Side-chain changes in a nanobody modelled against a DUF3368 protein

The target is a DUF3368 domain-containing protein from Cyanophyceae, possibly represented here by a single domain. Its site is largely helical, with adjoining loops, and mixes hydrophobic and charged side chains.

Target sequence: MNKIVINTSPLIVLFKSQLTYFLPQLFTEIIVPSRVWSEIVKAGKIDIASQQLPNSTWAKQVKVSEISSLILPWGIDCGESEVLTFALENNGYRAVIDDAAARKVAKSLNIPFMGTLGILILAKKQGLITSISEPIQALQEAGLWLSNDLIQLLKEQVKE

Starting nanobody sequence: QLQLVETGGGLVKPGGSLRLSCVVSGFTLSEPTFAWVRQAPGKELEWVSSIDWNSGSTYYEDSVKGRFTISTDNAKNTLYLQMSSLKPEDTAVYYCARLYFDDDLGYFDFDHWGQGTQVTVSS

Computed backbone of the complex, before any changes:
Amino acid sequence: MNKIVINTSPLIVLFKSQLTYFLPQLFTEIIVPSRVWSEIVKAGKIDIASQQLPNSTWAKQVKVSEISSLILPWGIDCGESEVLTFALENNGYRAVIDDAAARKVAKSLNIPFMGTLGILILAKKQGLITSISEPIQALQEAGLWLSNDLIQLLKEQVKE
Amino acid sequence: QLQLVETGGGLVKPGGSLRLSCVVSGFTLSEPTFAWVRQAPGKELEWVSSIDWNSGSTYYEDSVKGRFTISTDNAKNTLYLQMSSLKPEDTAVYYCARLYFDDDLGYFDFDHWGQGTQVTVSS
């Protein structure tokens, strides 16, 4: 069964694109570290993610009390450090991260991970969607920075 | 075994042109997409351009579109990046790399890299 621990920016774009309904359908547990939770909620009532996260029953807030000594020297963001520490110290969880520096740490430490687009591909593989075209446009409009050329390259790679 | 060797970097004035070359050897083409990637001093790696060697389809990052052209020469097993209208912000080490989409991780990644070639755009 798939379990994830998710970072701030993937979670924000999924809320803003109205695609968070994928999460409880794809994953049996969805961990949100307290730092990530706080970053989202601090935006207040003007951000749909800050309004919806506290009412999301699928989201499990977990405190990460100490950043792993294997992660701390890399100097990445605090939220990403908590996500990667949780995934490193808890077997069976995959980190959901998009930032290149965080991915480099995960690769170096053999921490299982995926990106926001990976959630979309998984949803297609499980039959929740038949095409990535509308969902990827919604993610782009919600702040996932992909050039139109990279979107076309992705469609070619998945044969759409 | 797949090897990638870049050449053609150098010093050029703003508005100038340069052509980078990447000789590809040891080739097994189940994944025919190759890219140019750059890293400016103190910055993250940035994808610049990709080409599907089989179809000839080309892809560009927005800031270089219209100024850079990626191409291949099958007879020479060589990938090119023709750069024109160069700006100081194009200053970087340029790498040739093989690109693939990782279905399980959900992003593009690179599994083979060249050594890089320095491009400097300065007065």

The binder initially sets CDR2 and nearby framework residues against the target helix bearing D149, L153 and E156, while CDR3 extends toward target R103, F113 and I121. All structures and binding outcomes here are computed predictions, not measurements.

Step 1 makes S50P in CDR2, where the serine grazes target L153. Computationally, this binder compares very unfavorably with the start. The model cannot place it reliably, perhaps because proline distorts the strand supporting CDR2.

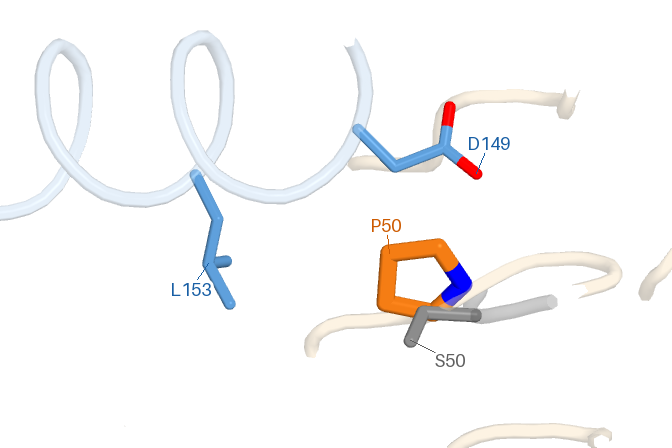
S50P near target D149 and L153, with the old side chain gray, the new one orange and target residues blue. Each close-up shows one of several predicted models, with close polar atoms joined by dashes; the text follows the consensus of the predictions, so the two can differ.

Step 2 makes D103R/L105I in CDR3. Binder D103 lightly contacts target I121, K125 and V158, while L105 rests on target F113 and forms a backbone hydrogen bond with G115. The predicted effect is reduced engagement relative to the start. No dependable pose emerges. Arginine may repel target K125, or branched isoleucine may disturb the backbone pairing, but the two effects cannot be separated.

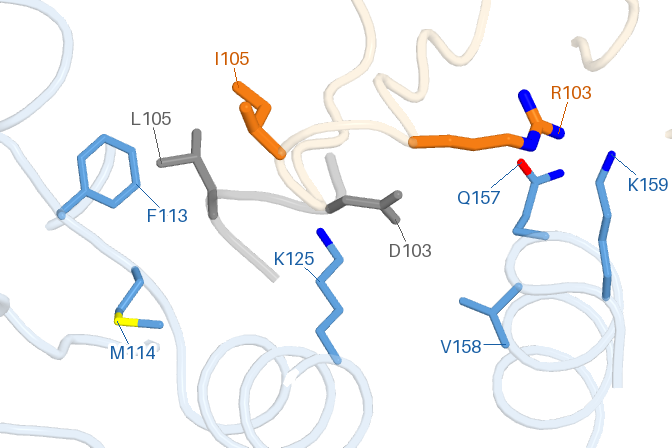
D103R/L105I laid onto the earlier pose, near target F113, M114, K125 and V158.

Step 3 makes Y107F in CDR3, where the tyrosine lies against target R103 and F113. Predicted binding rises sharply over the start, and the mutation is carried forward. Phenylalanine keeps both contacts and adds target D98 and G115. Losing the hydroxyl probably lets the ring settle more closely without burying a polar group.

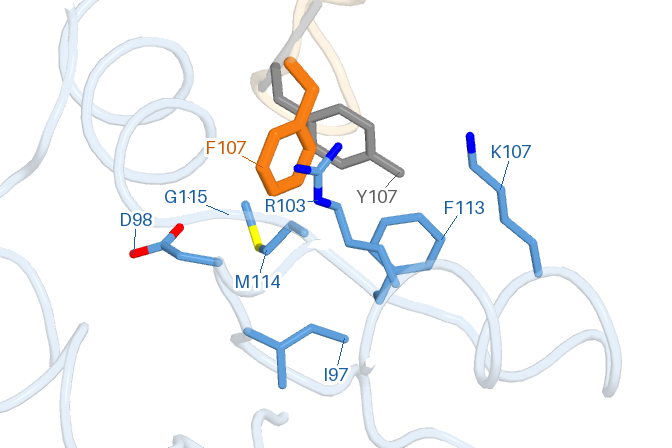
Y107F among target D98, R103, F113 and G115.

Step 4 makes D103E in CDR3. In the current design, the aspartate contacts target I121 and forms a salt bridge with K125. In the model, this binder compares favorably with the best design so far, and E103 is retained. Glutamate has the same partners, so the contacts do not explain the gain, though its extra length may ease the fit.

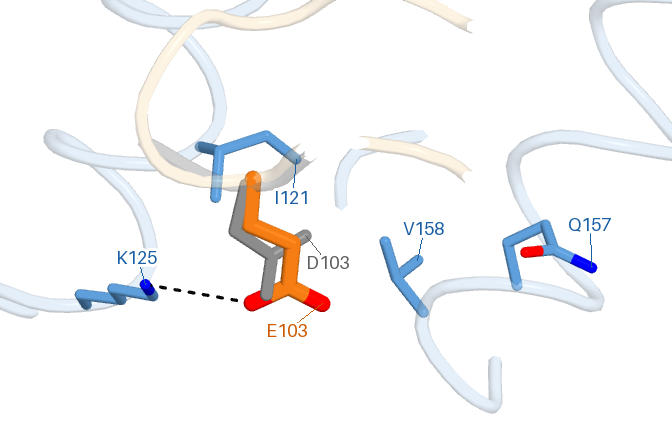
D103E beside target I121 and K125.

Step 5 makes Y59R in CDR2. The tyrosine spans target D149, Q152 and L153 and hydrogen bonds to E156. The computed effect is greatly reduced engagement relative to the best design so far. Arginine only skims target D149, L153 and E156. Binder T33 gains contact with target L153, but binder W47 loses target L150, and binder D52 and S55 lose target E156. A complementary charge apparently cannot replace the ring's broad fit along this helix.

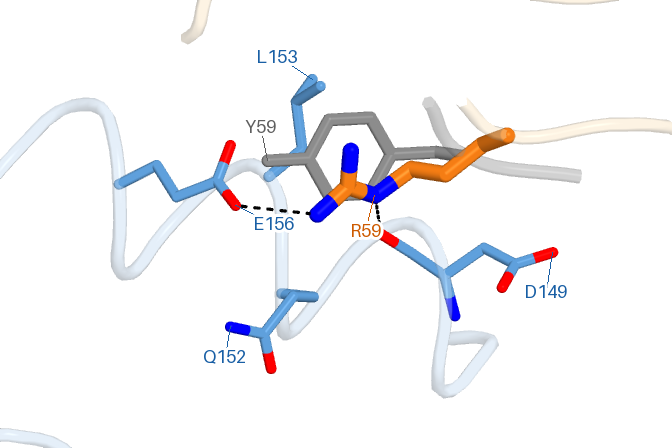
Y59R beside target D149, Q152, L153 and E156.

Step 6 makes D52N/D102N. In CDR2, D52 sits against the similarly charged target E156, while D102 in CDR3 has no consistent partner. Predicted binding goes up against the best design so far, and both mutations are kept. N52 hydrogen bonds to target E156 and N102 remains unengaged, while binder D109 loses its salt bridge to target K107. Relief of repulsion at position 52 is a plausible cause, although neither mutation is tested alone.

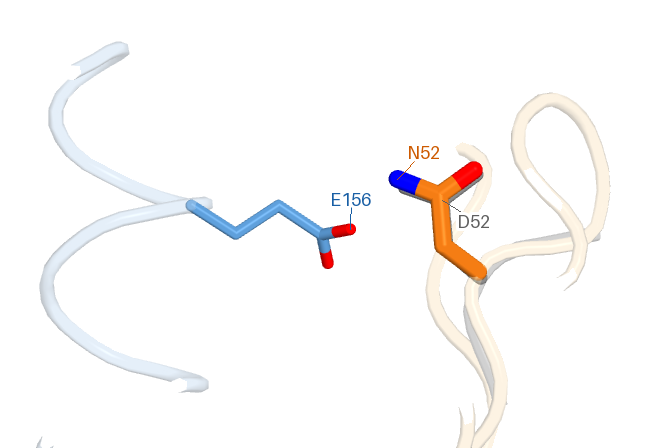
D52N beside target E156.

Step 7 makes Y100S/F107E in CDR3. Y100 brushes target Q157, and F107 nestles among target D98, R103, F113 and G115. Computationally, this binder fares far worse than the best design so far. S100 has no stable contact, and E107 makes only a salt bridge to target R103. Binder T33 and F101 lose their hydrogen bonds to target Q157, and F101 also leaves target L117. Removing two aromatic rings may unsettle the loop.

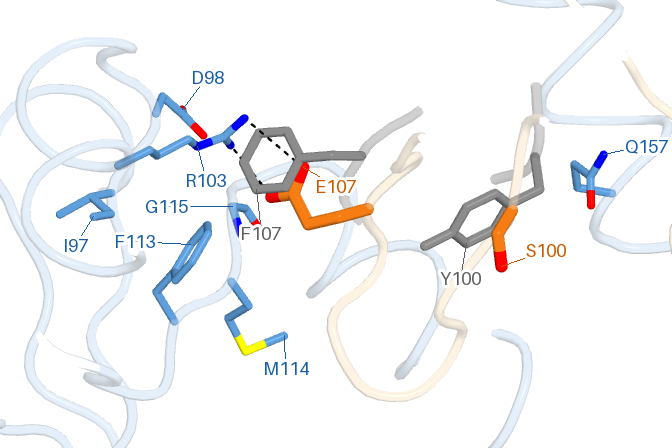
Y100S/F107E with target D98, R103, F113, G115 and Q157.

Step 8 makes T33V in CDR1, where the threonine hydrogen bonds to target Q157. Modelled engagement is reduced relative to the best design so far. Valine makes only glancing contact with target L153 and Q157, and packing is lost between binder Y59 and target E156 and between binder E103 and target K125. Because valine is close to threonine in shape, the missing hydroxyl is the likely cause.

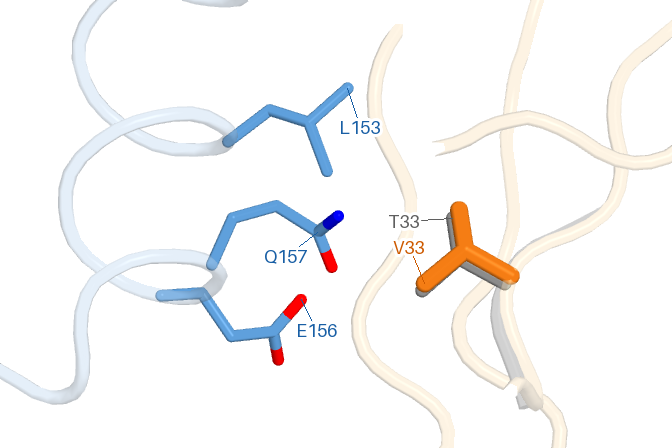
T33V near target L153, E156 and Q157.

Step 9 makes Y59D/F101I. Binder Y59 lies along target D149, Q152, L153 and E156. In CDR3, F101 contacts target L117, I121, L154 and Q157, with a backbone hydrogen bond to Q157. Predicted binding falls steeply from the best design so far. The variant has no reliable pose. Both mutations remove aromatic surface, and aspartate may also repel target D149 and E156, but their separate costs are unknown.

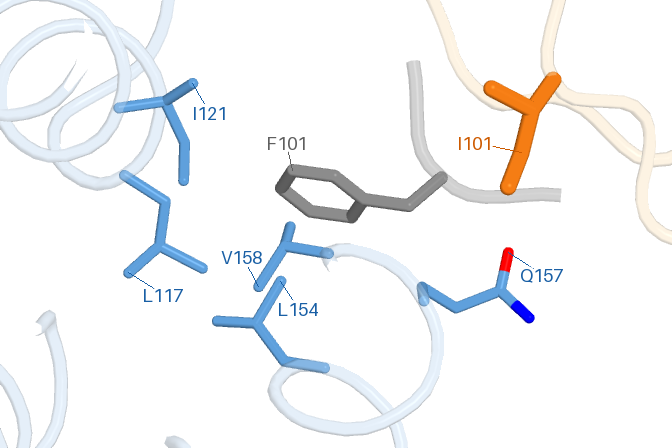
F101I laid onto the earlier pose, near target L117, I121, L154 and Q157.

Step 10 makes E103V, replacing the CDR3 glutamate that contacts target I121 and pairs with K125. In the model, this binder performs comparably to the best design so far, which keeps E103. Valine only grazes target I121, K125 and V158. The salt bridge therefore seems dispensable in this background.

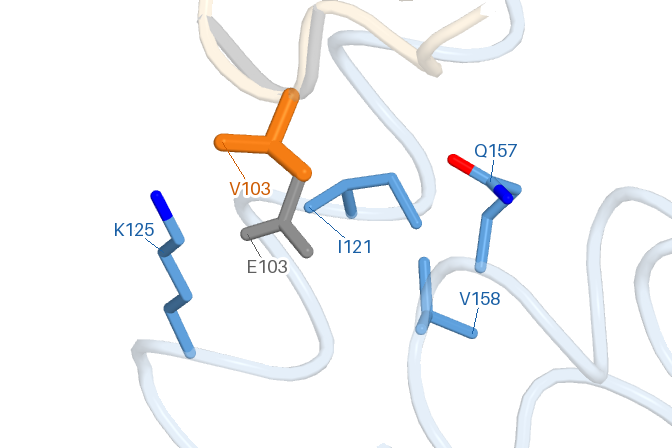
E103V near target I121, K125 and V158.

Step 11 makes D104Y at a CDR3 position with a backbone hydrogen bond to target R94. Predicted engagement is comparable to that of the best design so far, and the mutation is not adopted. Tyrosine preserves the bond and leans against target R94, while binder E103 loses packing with target K125. These changes may offset each other, and a backbone bond need not depend on the side chain.

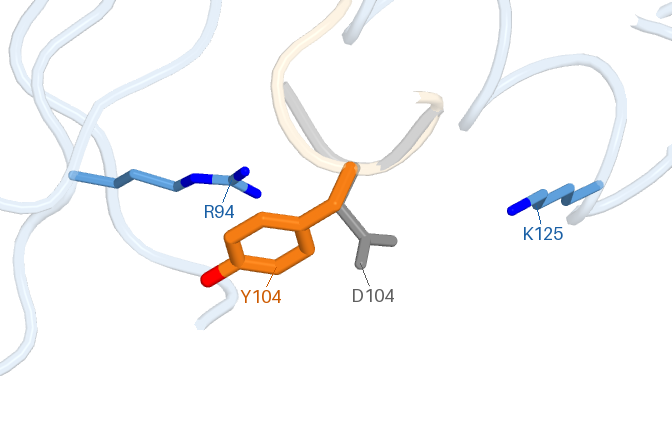
D104Y with target R94 and K125.

Step 12 makes F107E alone, replacing the ring that meets target D98, R103, F113 and G115. Computed binding drops far below that of the best design so far. Glutamate has only marginal contact with target R103 and F113. This mutation is thus costly even without Y100S, which suggests that the patch needs aromatic packing more than a countercharge for target R103.

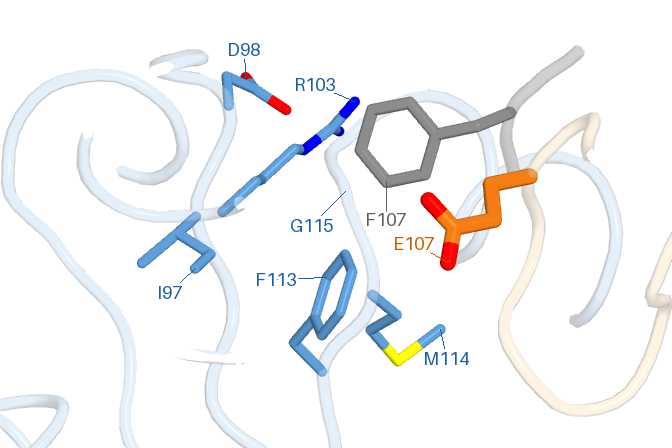
F107E among target D98, R103, F113 and G115.

Step 13 makes L99Q in CDR3, where the leucine rests against target L153. Computationally, this binder roughly matches the best design so far, which keeps L99. Glutamine brushes target L153 and Q157, while binder Y59 and F101 lose packing with target E156 and Q157, respectively. The leucine contact appears to contribute little.

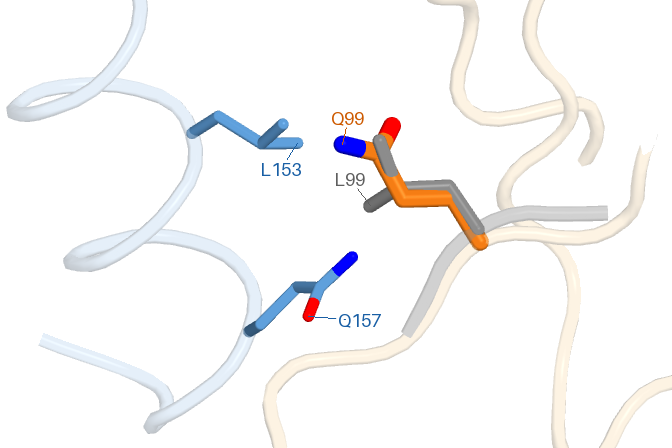
L99Q beside target L153 and Q157.

Step 14 makes G106S in CDR3, where the glycine lightly touches target L117 and G118. The modelled effect is much weaker engagement than in the best design so far. Serine presses against target M114 and G118, and binder D109 regains its salt bridge to target K107. However, binder T33 and F101 lose their hydrogen bonds to target Q157, and F101 loses target L117. Even a small side chain here may displace the loop.

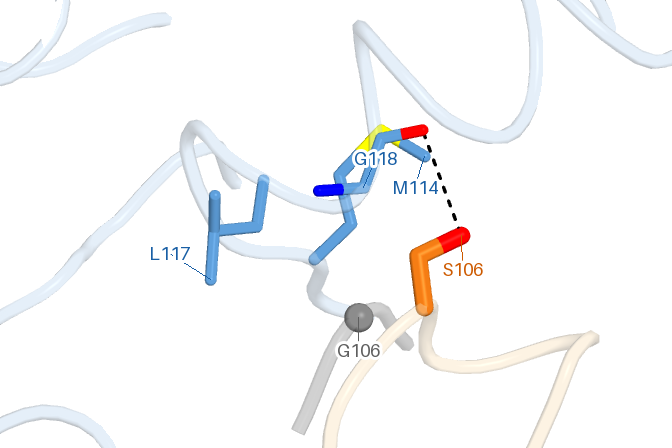
G106S near target M114, L117 and G118.

Step 15 makes L99H, again replacing the leucine next to target L153. Predicted binding is level with the best design so far, and L99 stays. Histidine maintains that contact and adds a backbone hydrogen bond to target Q157. Binder T33 loses its own bond to that residue, and binder Y59 and F101 lose some packing, so gains and losses may balance.

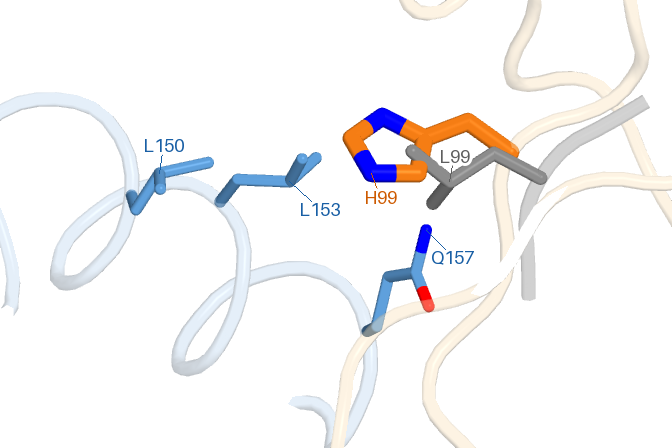
L99H near target L150, L153 and Q157.

Step 16 makes G106T at the glycine bordering target L117 and G118. In the model, this binder compares very unfavorably with the best design so far. No trustworthy pose is available, but together with G106S the result suggests a need for glycine's small size or backbone freedom.

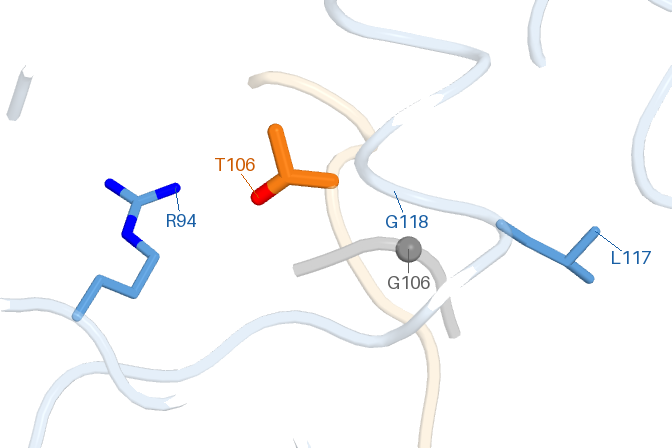
G106T laid onto the earlier pose, near target R94, L117 and G118.

The best design overall comes from step 6 and carries D52N/D102N/D103E/Y107F. It is predicted to bind far better than the start, and its interface is modelled with confidence.

Final nanobody sequence: QLQLVETGGGLVKPGGSLRLSCVVSGFTLSEPTFAWVRQAPGKELEWVSSINWNSGSTYYEDSVKGRFTISTDNAKNTLYLQMSSLKPEDTAVYYCARLYFNEDLGFFDFDHWGQGTQVTVSS

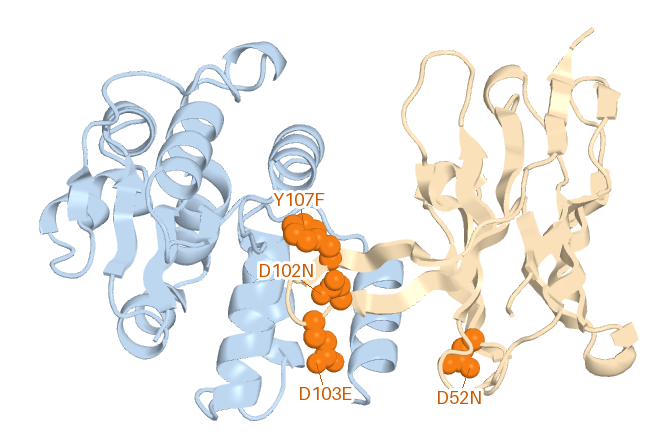
The final complex, with the target pale blue, the binder pale orange and the side chains of D52N/D102N/D103E/Y107F as orange spheres.

Against this target, the predictions favor aromatic packing surrounded by hydrogen bonds. Binder position 107, beside target R103 and F113, does best with phenylalanine, and position 59 favors tyrosine along the helix bearing target D149 and E156. Binder W47, F101, L105 and F108 cover further hydrophobic surface, though none is varied alone. The models also favor threonine at 33 for target Q157, glycine at 106 and, probably, a neutral hydrogen bond donor at 52 facing target E156. Binder positions 99 and 104 tolerate the replacements tried, and 103 accepts glutamate or valine. The predictions argue against proline at 50, adding a side chain at 106, and exchanging the rings at 59 or 107 for charged residues, even where the target offers an opposite charge nearby.